# Reading a nanobody interface on lumazine synthase, one question at a time

A single tyrosine stands out on this patch of the target: it is the only aromatic residue at the site, on a helix that also carries acidic and basic side chains. Next to the helix lie strands and loops with greasy residues. What should a binder place against such a mixed surface?

The target is 6,7-dimethyl-8-ribityllumazine synthase, an enzyme of riboflavin biosynthesis. The binder is a nanobody. None of these binders has been made or tested; structures and binding outcomes alike are computed.

Target sequence: MAEKLGMVVSLFNYEITGEMSKRAIERAKEIGAKIVKIVEVPGSFEIPFAAKELLEIKEIEGVVTIGTIIKGGTDHDNVVAHSVARKLLDLSCEYNKPVSLGISGPNITWQQSEKRIEEYAIRAVDSVVKMLRKR

Starting nanobody: QVQLVESGGGLVQAGGSLRLSCAASGSVSGIIVMGWYRQAPGKQRELVATISKSGLIEYADSVKGRFTISRDNAKNTVYLQMNSLKPEDTAVYYCRHFIMTPGDYADYWGQGTQVTVSS

Computed backbone of the complex, before any changes:
Amino acid sequence: MAEKLGMVVSLFNYEITGEMSKRAIERAKEIGAKIVKIVEVPGSFEIPFAAKELLEIKEIEGVVTIGTIIKGGTDHDNVVAHSVARKLLDLSCEYNKPVSLGISGPNITWQQSEKRIEEYAIRAVDSVVKMLRKR
Amino acid sequence: QVQLVESGGGLVQAGGSLRLSCAASGSVSGIIVMGWYRQAPGKQRELVATISKSGLIEYADSVKGRFTISRDNAKNTVYLQMNSLKPEDTAVYYCRHFIMTPGDYADYWGQGTQVTVSS
């Protein structure tokens, strides 16, 4: 049957992440998956907390995360990006459910993030679904 | 379906102020971000300001310190207070609501309201 996914979207830099969310929703429909719950968070640092809450839901088989970390926000953008990615990997293994990293950056310009909207959104959905369909 | 109605545009002298309102009618659940965009003649539509349901606000650099976005959640209305207006702010201003529901999304745009700033 259709895979049931959760999605976490960071609203920081919404012009980018909003478009990424639209592409992710469209991609899920295209490949026959269902995003059954969406959680919005203020920024990328808050993504792991919401991802954990979604992973606790038995119905949700995997989680897509959407965000962007554009250079020039703070000097610790690298620390945020690494910490978020590390925690999402840990959560994925802990809950035995795929979690994708649809979070662009760090150290990218606004223009680079804009160019990567479709790529990251599609990969984020495809990687979760491929892991679920691997068998 | 959501319908957006902008109001508050008009003609104003440079240095003056206007307050734009955008009221949403119809089914309004699931609104994530409300915002204002503008389009001057011969130019691409550009972001002016957004406010998320969690209260996160973003402004275009060209309006920071002069414009203030706010919302009234009970009325599903977003406001743009525009102070210290410049001729360069002359444009049609559009309200936008972005809505996400499980498995779908919608973008709603108003028809626009003209703001003209004379020197």
């Amino acid at each position: 049957m259709a895979e049931k996914l959760g999605m976490v979207v960071s609203l920081f830099n919404y012009e980018i992440t909003g478009e990424m969310s639209k592409r992710a929703i469209e991609r899920a429909k295209e490949i026959g998956a269902k995003i059954v719950k969406i959680v919005e968070v203020p920024g990328s640092f808050e993504i792991p907390f919401a991802a954990k809450e979604l992973l606790e839901i038995k119905e949700i088989e995997g989680v897509v995360t959407i965000g962007t970390i554009i250079k020039g926000g703070t000097d610790h953008d690298n620390v945020v990006a690494h910490s978020v990615a590390r925690k999402l990997l840990d959560l994925s293994c802990e809950y035995n459910k795929p979690v994708s990293l649809g979070i662009s950056g760090p150290n990218i310009t606004w223009q680079q993030s804009e160019k990567r909207i479709e790529e990251y959104a599609i990969r984020a959905v495809d990687s979760v679904v491929k892991m679920l369909r691997k068998r | 379906q959501v319908q957006l109605v902008e109001s508050g545009g008009g003609l104003v002298q440079a240095g003056g102020s206007l307050r734009l309102s955008c009221a949403a009618s119809g089914s309004v659940s699931g609104i994530i971000v409300m915002g204002w965009y503008r389009q001057a003649p011969g130019k691409q539509r550009e972001l002016v300001a957004t406010i998320s349901k969690s209260g996160l606000i973003e402004y275009a650099d060209s309006v920071k310190g002069r414009f203030t976005i706010s919302r009234d959640n009970a009325k599903n209305t977003v406001y743009l207070q525009m102070n210290s207006l410049k001729p360069e702010d002359t444009a049609v201003y559009y309200c936008r609501h972005f809505i996400m529901t499980p498995g779908d999304y919608a973008d709603y745009w108003g028809q626009g309201t003209q703001v003209t700033v004379s020197s």

Residues are numbered sequentially along each chain. The tyrosine is the target's Y14. In the starting model, the binder's V33 packs against it, I32 and L56 cover the target's L11, and M100 reaches V9, I25 and I38. Charges pair up too: the binder's R96 with E15 and E19, D104 with K29, and D107 with K22.

Each design below is compared with the running best, which changes only when a design is predicted to bind better.

## L56K, G103S and D104G

Quick sanity check on L56K in CDR2 with G103S and D104G in CDR3: gain, loss, or wash?

Prediction: loss, and a large one. The starting design remains the running best.

Before the change, L56 packs on the target's L11, G103 makes backbone hydrogen bonds to K29 and I35, and D104 forms a salt bridge with K29. The variant has no reliable modelled placement, so its new contacts can't be read. One likely factor is that glycine at 104 has no charge to offer K29, but the three mutations are not separated.

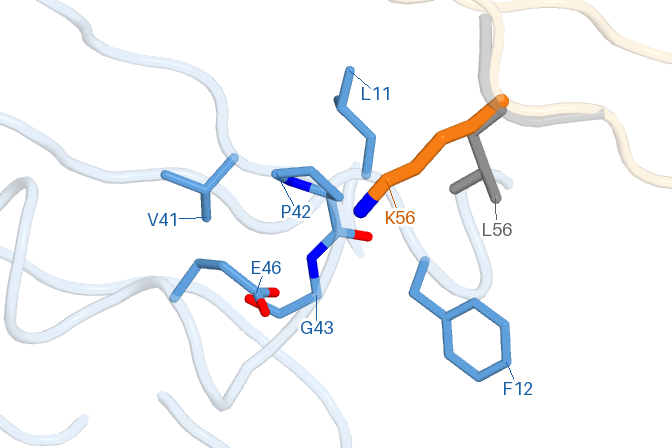
L56K, with the old side chain gray, the new one orange and the target's residues, including L11 and V41, blue. Only one of the repeated predictions is pictured each time, with dashes for its possible hydrogen bonds; some don't hold up in repeat predictions, and the text doesn't count them.

## I32F, K53R and M100I

Does the variant with I32F in CDR1, K53R in CDR2 and M100I in CDR3 outperform the running best at predicted binding?

Prediction: yes, it outperforms, and it becomes the running best.

F32 now packs on the target's I38 and E40, where I32 touched L11 and E40. R53 hydrogen-bonds to the backbone of I38; K53 had no steady contact. I100 keeps I38 but gives up V9 and I25. Elsewhere, S52 and S54 pick up E40, while Y37 and R96 lose their polar contacts with E15. The larger aromatic at 32 may help cover the greasy strand, though the trio shares the credit.

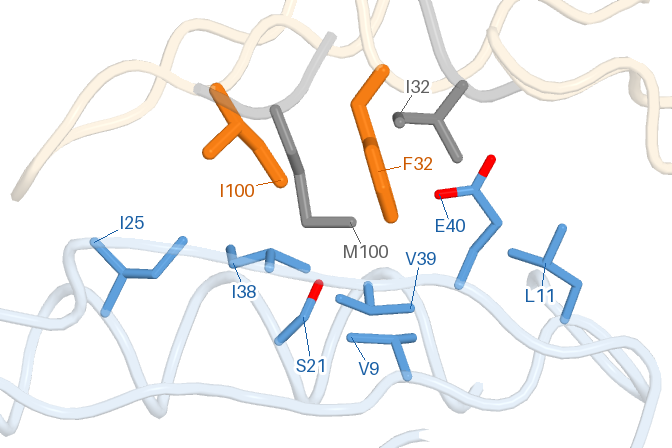
I32F and M100I, near the target's I25, I38 and E40.

## S52Y, E58L and D107Y

Would you keep the variant with S52Y and E58L in CDR2 and D107Y in CDR3, or drop it?

Prediction: drop it; binding suffers badly. The running best stands.

In the running best, S52 hydrogen-bonds to the target's E40 and E58 only grazes the stretch from L11 to Y14. D107 pairs with K22, despite sitting close to the like-charged E19. The model can't place the new side chains with confidence. Tyrosine at 107 can't replace the negative charge facing K22, which probably contributes, but the other two mutations may matter as much.

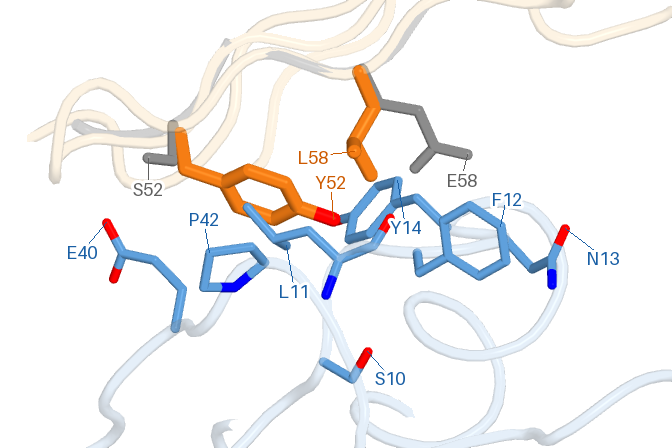
S52Y and E58L on the earlier design's pose, with the target's L11, Y14 and E40.

## F98R, I100L and D104E

I wonder if you could help me understand the effect of F98R, I100L and D104E, all in CDR3, on how well the binder recognises the target.

Prediction: recognition suffers severely, and the running best is unchanged.

F98 packs on the target's K22, I100 on I38, and D104 both packs on K29 and forms a salt bridge with it. No dependable placement emerges for the variant. F98R sets a positive charge where K22 is already positive, a plausible source of repulsion. D104E keeps its charge and I100L stays nonpolar, so those two are harder to read.

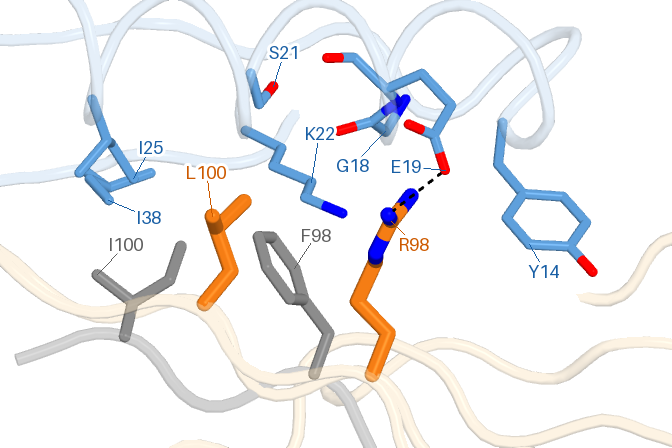
F98R and I100L, around the target's K22, I25 and I38.

## F32S and G103L

What happens to binding when F32S in CDR1 is combined with G103L in CDR3?

Prediction: it likely goes down, plainly though not drastically. The running best holds.

This variant can be placed. S32 just grazes the target's E40, where F32 packed on I38 and E40. L103 swaps the backbone pairing with I35 for a backbone hydrogen bond to K29. The neighbouring I31 moves onto I38 and E40, but R53 loses its hydrogen bond to the I38 backbone. Serine is small and polar, so it probably covers the nonpolar surface less well; the share due to G103L is unknown.

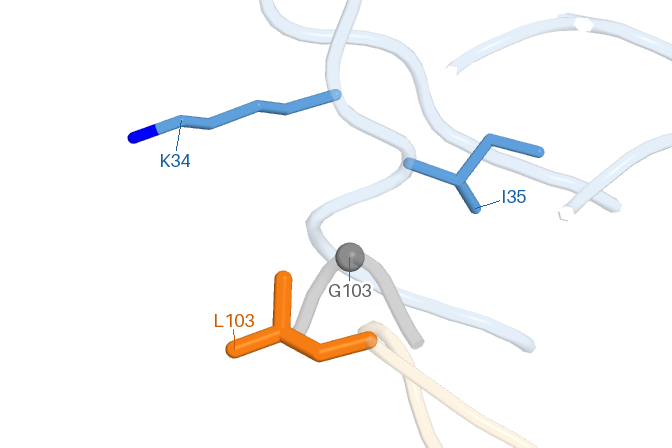
G103L, beside the target's K34 and I35.

## V33F, S52L and E58D

Does the variant with V33F in CDR1 plus S52L and E58D in CDR2 enhance predicted binding to the target?

Prediction: yes, it enhances binding. This design is the new running best.

The binder shifts on the target. F33 packs on Y14 and E15, where V33 reached only Y14. L52 gives up S52's hydrogen bond to E40 and packs on L11 and Y14 instead. D58 gains a hydrogen bond to Y14. F32 moves from I38 onto V9, Y14 and G18. More nonpolar surface around Y14 is a reasonable explanation, but the shift and the three mutations can't be untangled.

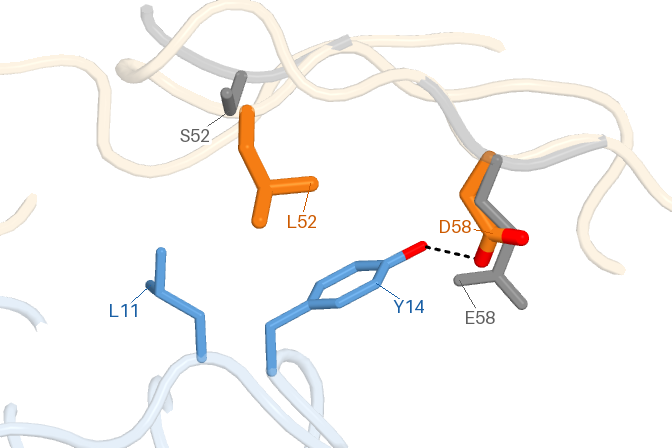
S52L and E58D, with the old binder laid onto the new pose, near the target's L11 and Y14.

## R53H and T101I

Quick sanity check on R53H in CDR2 with T101I in CDR3: gain, loss, or wash?

Prediction: loss, again a large one. The running best stays.

After the shift, R53 forms a salt bridge with the target's E40, while T101 has only marginal contact with I25 and I38. The variant's placement is too uncertain to show what replaces them. The contacts don't settle which mutation is responsible, or whether the two only fail together.

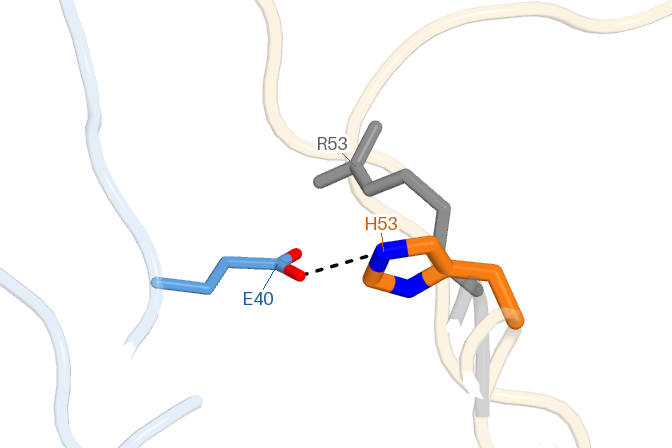
R53H, facing the target's E40.

## F33Y and D104Q

Does the variant with F33Y in CDR1 and D104Q in CDR3 outperform the running best at predicted binding?

Prediction: no, it underperforms by a wide margin. The running best is kept.

F33 packs on the target's Y14 and E15; D104 is only lightly in touch with I25 and K29 in this model. The variant's own contacts remain unresolved. Glutamine lacks the negative charge that suits K29, which may count against it. F33Y keeps the ring and adds a hydroxyl, and nothing here shows its separate effect.

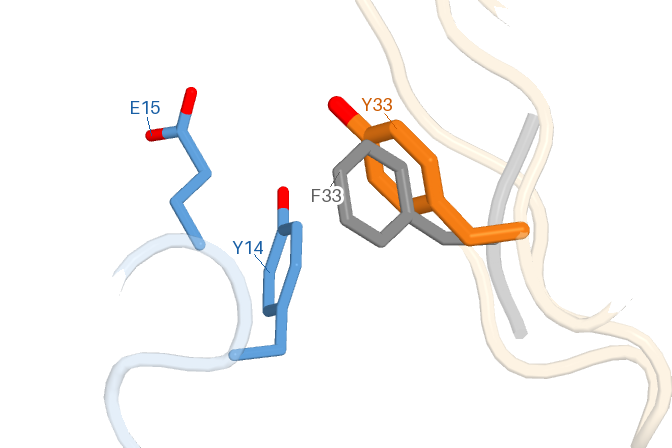
F33Y on the earlier design's pose, with the target's Y14 and E15.

## M34E and R53H

Would you keep the variant with M34E in CDR1 and R53H in CDR2, or drop it?

Prediction: keep it; binding improves. It takes over as the running best.

H53 hydrogen-bonds to and packs on the target's E40, replacing R53's salt bridge. Residue 34 has no steady target contact before or after, so any benefit from M34E goes unexplained. Nearby, T50 gains hydrogen bonds to Y14 and E15 and L56 packs on Y14, while Y37 lets go of E15. Histidine is still polar enough to partner E40, which fits the result. It also means that R53H is not harmful in every setting.

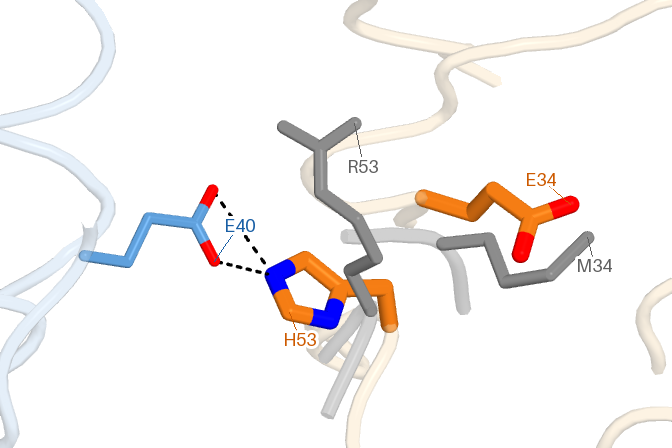
M34E and R53H, with the target's E40.

## I31V and L56V

I wonder if you could help me understand the effect of I31V in CDR1 and L56V in CDR2 on how well the binder recognises the target.

Prediction: recognition looks essentially the same. The running best is not replaced.

Residue 31 has no steady contact either way. L56 packs on the target's Y14 and makes a backbone hydrogen bond to it; V56 keeps the hydrogen bond and loses the packing. Valine is smaller but still nonpolar, so the change is probably mild.

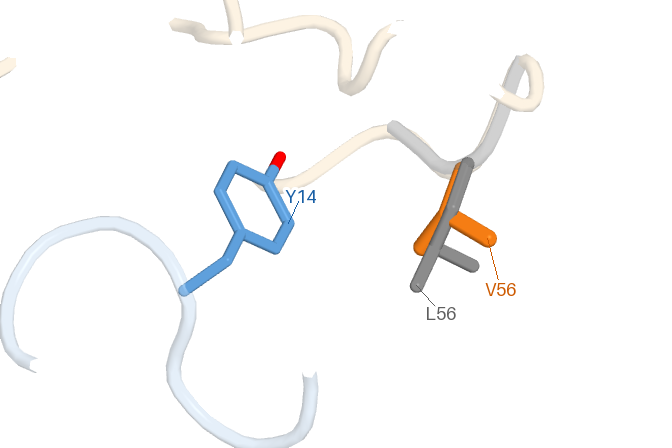
L56V, next to the target's Y14.

## F98H, T101W and Y105D

What happens to binding in the variant with F98H, T101W and Y105D, all in CDR3?

Prediction: it likely goes down, and far. The running best remains.

F98 packs on the target's G18, E19 and K22. Y105 packs on K22, I25 and E26 and hydrogen-bonds to E26. T101 contributes little. The replacements have no trustworthy placement. Y105D brings a negative charge close to E26, a likely clash of like charges, though F98H and T101W could also do damage.

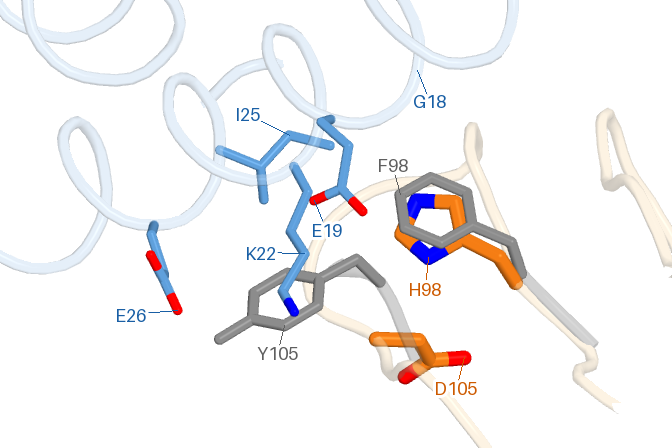
F98H and Y105D on the earlier design's pose, near the target's E19, K22 and E26.

## L56V, R96I and D104G

Does the variant with L56V in CDR2 and R96I and D104G in CDR3 enhance predicted binding to the target?

Prediction: no, it reduces binding sharply. The running best survives.

R96 forms a salt bridge with the target's E19, and D104 forms one with K29. Neither isoleucine nor glycine can carry a charge, so losing both pairs is the likeliest reason. L56V, by contrast, made little difference alongside I31V. The variant's actual contacts can't be resolved.

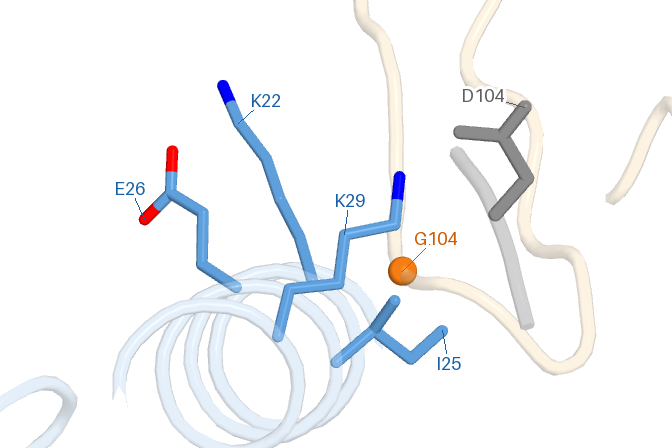
D104G on the earlier design's pose, with the target's K22, E26 and K29.

## F32I and L52S

Quick sanity check on F32I in CDR1 with L52S in CDR2: gain, loss, or wash?

Prediction: loss, and a heavy one. The running best is untouched.

F32 packs on the target's L11, Y14, G18 and E40, and L52 packs on L11 and Y14. How the variant sits is unclear. Isoleucine gives up the aromatic ring and serine is small and polar, so together they probably weaken the nonpolar cover over L11 and Y14.

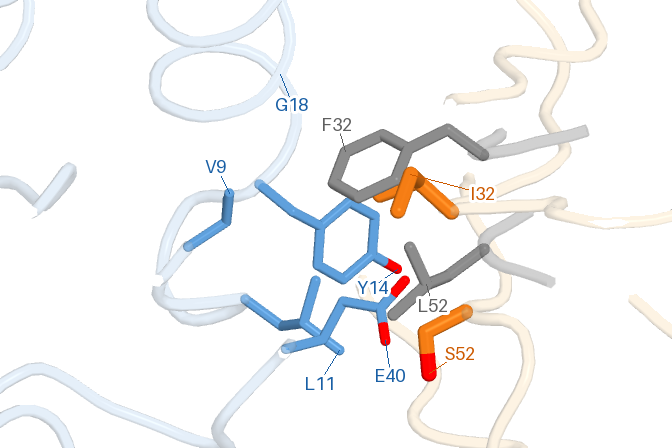
F32I and L52S, around the target's L11, Y14 and E40.

## F32A, F33V and L56I

Does the variant with F32A and F33V in CDR1 and L56I in CDR2 outperform the running best at predicted binding?

Prediction: no, it underperforms by a large margin. The running best carries on.

All three original residues pack on the target's Y14, with F32 also covering L11 and F33 reaching E15. The model offers no firm position for the substitutes. Two aromatic rings give way to much smaller side chains, which probably leaves Y14 poorly covered. L56I is a gentler change, but it isn't tested alone.

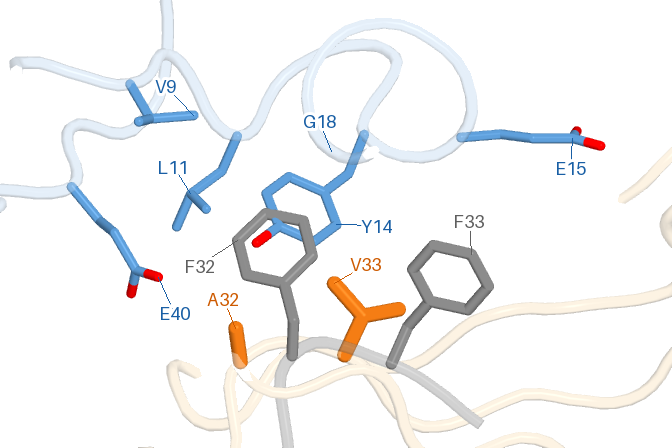
F32A and F33V, with the target's L11, Y14 and E15.

## F33Y, D104E and Y105F

Would you keep the variant with F33Y in CDR1 and D104E and Y105F in CDR3, or drop it?

Prediction: drop it; binding suffers greatly. The running best stays in place.

Here the new contacts are visible, and many survive: Y33 still packs on the target's Y14 and E15, and E104 still pairs with K29. F105 keeps its packing but, lacking a hydroxyl, loses the hydrogen bond to E26. T50's backbone hydrogen bond to Y14 also goes, as does I100's packing on S21 and K22. These losses point the right way, but they don't fully explain so large a drop.

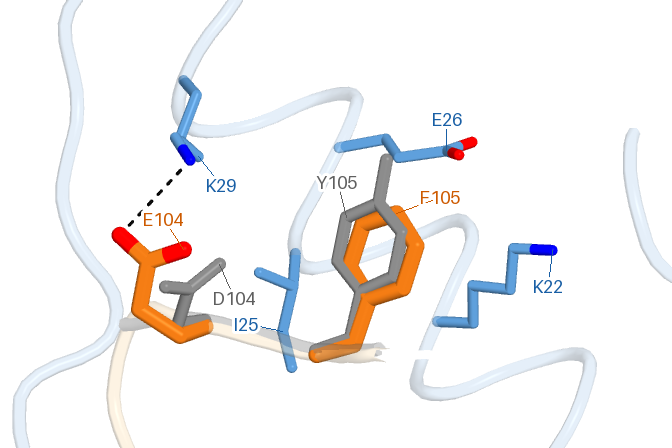
D104E and Y105F, near the target's K22, E26 and K29.

## The design left standing

The overall best is the design that gained M34E and R53H. It is predicted to bind far better than the start, from which it differs by I32F, V33F, M34E, S52L, K53H, E58D and M100I.

Final nanobody: QVQLVESGGGLVQAGGSLRLSCAASGSVSGIFFEGWYRQAPGKQRELVATILHSGLIDYADSVKGRFTISRDNAKNTVYLQMNSLKPEDTAVYYCRHFIITPGDYADYWGQGTQVTVSS

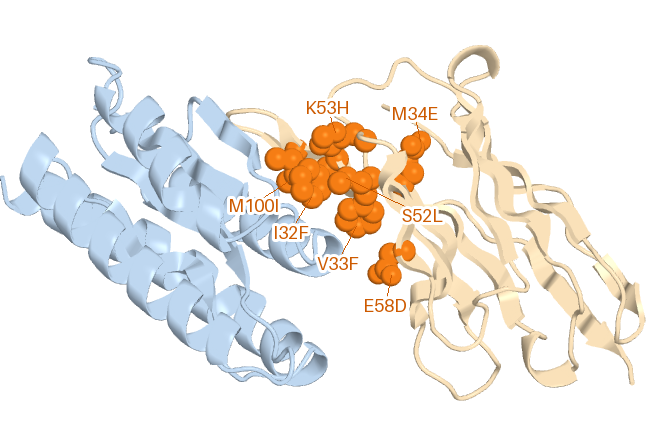
The whole final complex, target pale blue and binder pale orange, with the side chains that differ from the start as orange spheres.

## What this target wants from a binder

The predictions favor a nonpolar cluster over the target's L11 and Y14: aromatic phenylalanines at 32 and 33, and leucine at 52. Every replacement tried for these once they were in place did worse, though always in company. Position 56 seems more forgiving, since valine there cost little in one pairing.

Around the cluster, charge and polarity should answer the target. R96 faces E19, D104 faces K29 and D107 faces K22, and designs that removed these charges fared much worse. Charge alone may not be enough at 104, where glutamate also appeared only in poor designs. Across from E40, histidine at 53 works in the final design, yet it also featured in a failure, so its neighbours matter.

In CDR3, the predictions favor keeping F98, I100 and Y105 along the K22, I25 and E26 face, and glycine at 103 beside I35. The things to avoid are small or polar residues in the cluster over Y14, positive charge beside K22 and added negative charge beside E26. Even the final model has D58 near the like-charged E15, a spot that may leave room for improvement. Because most mutations came in groups, these are leanings rather than rules.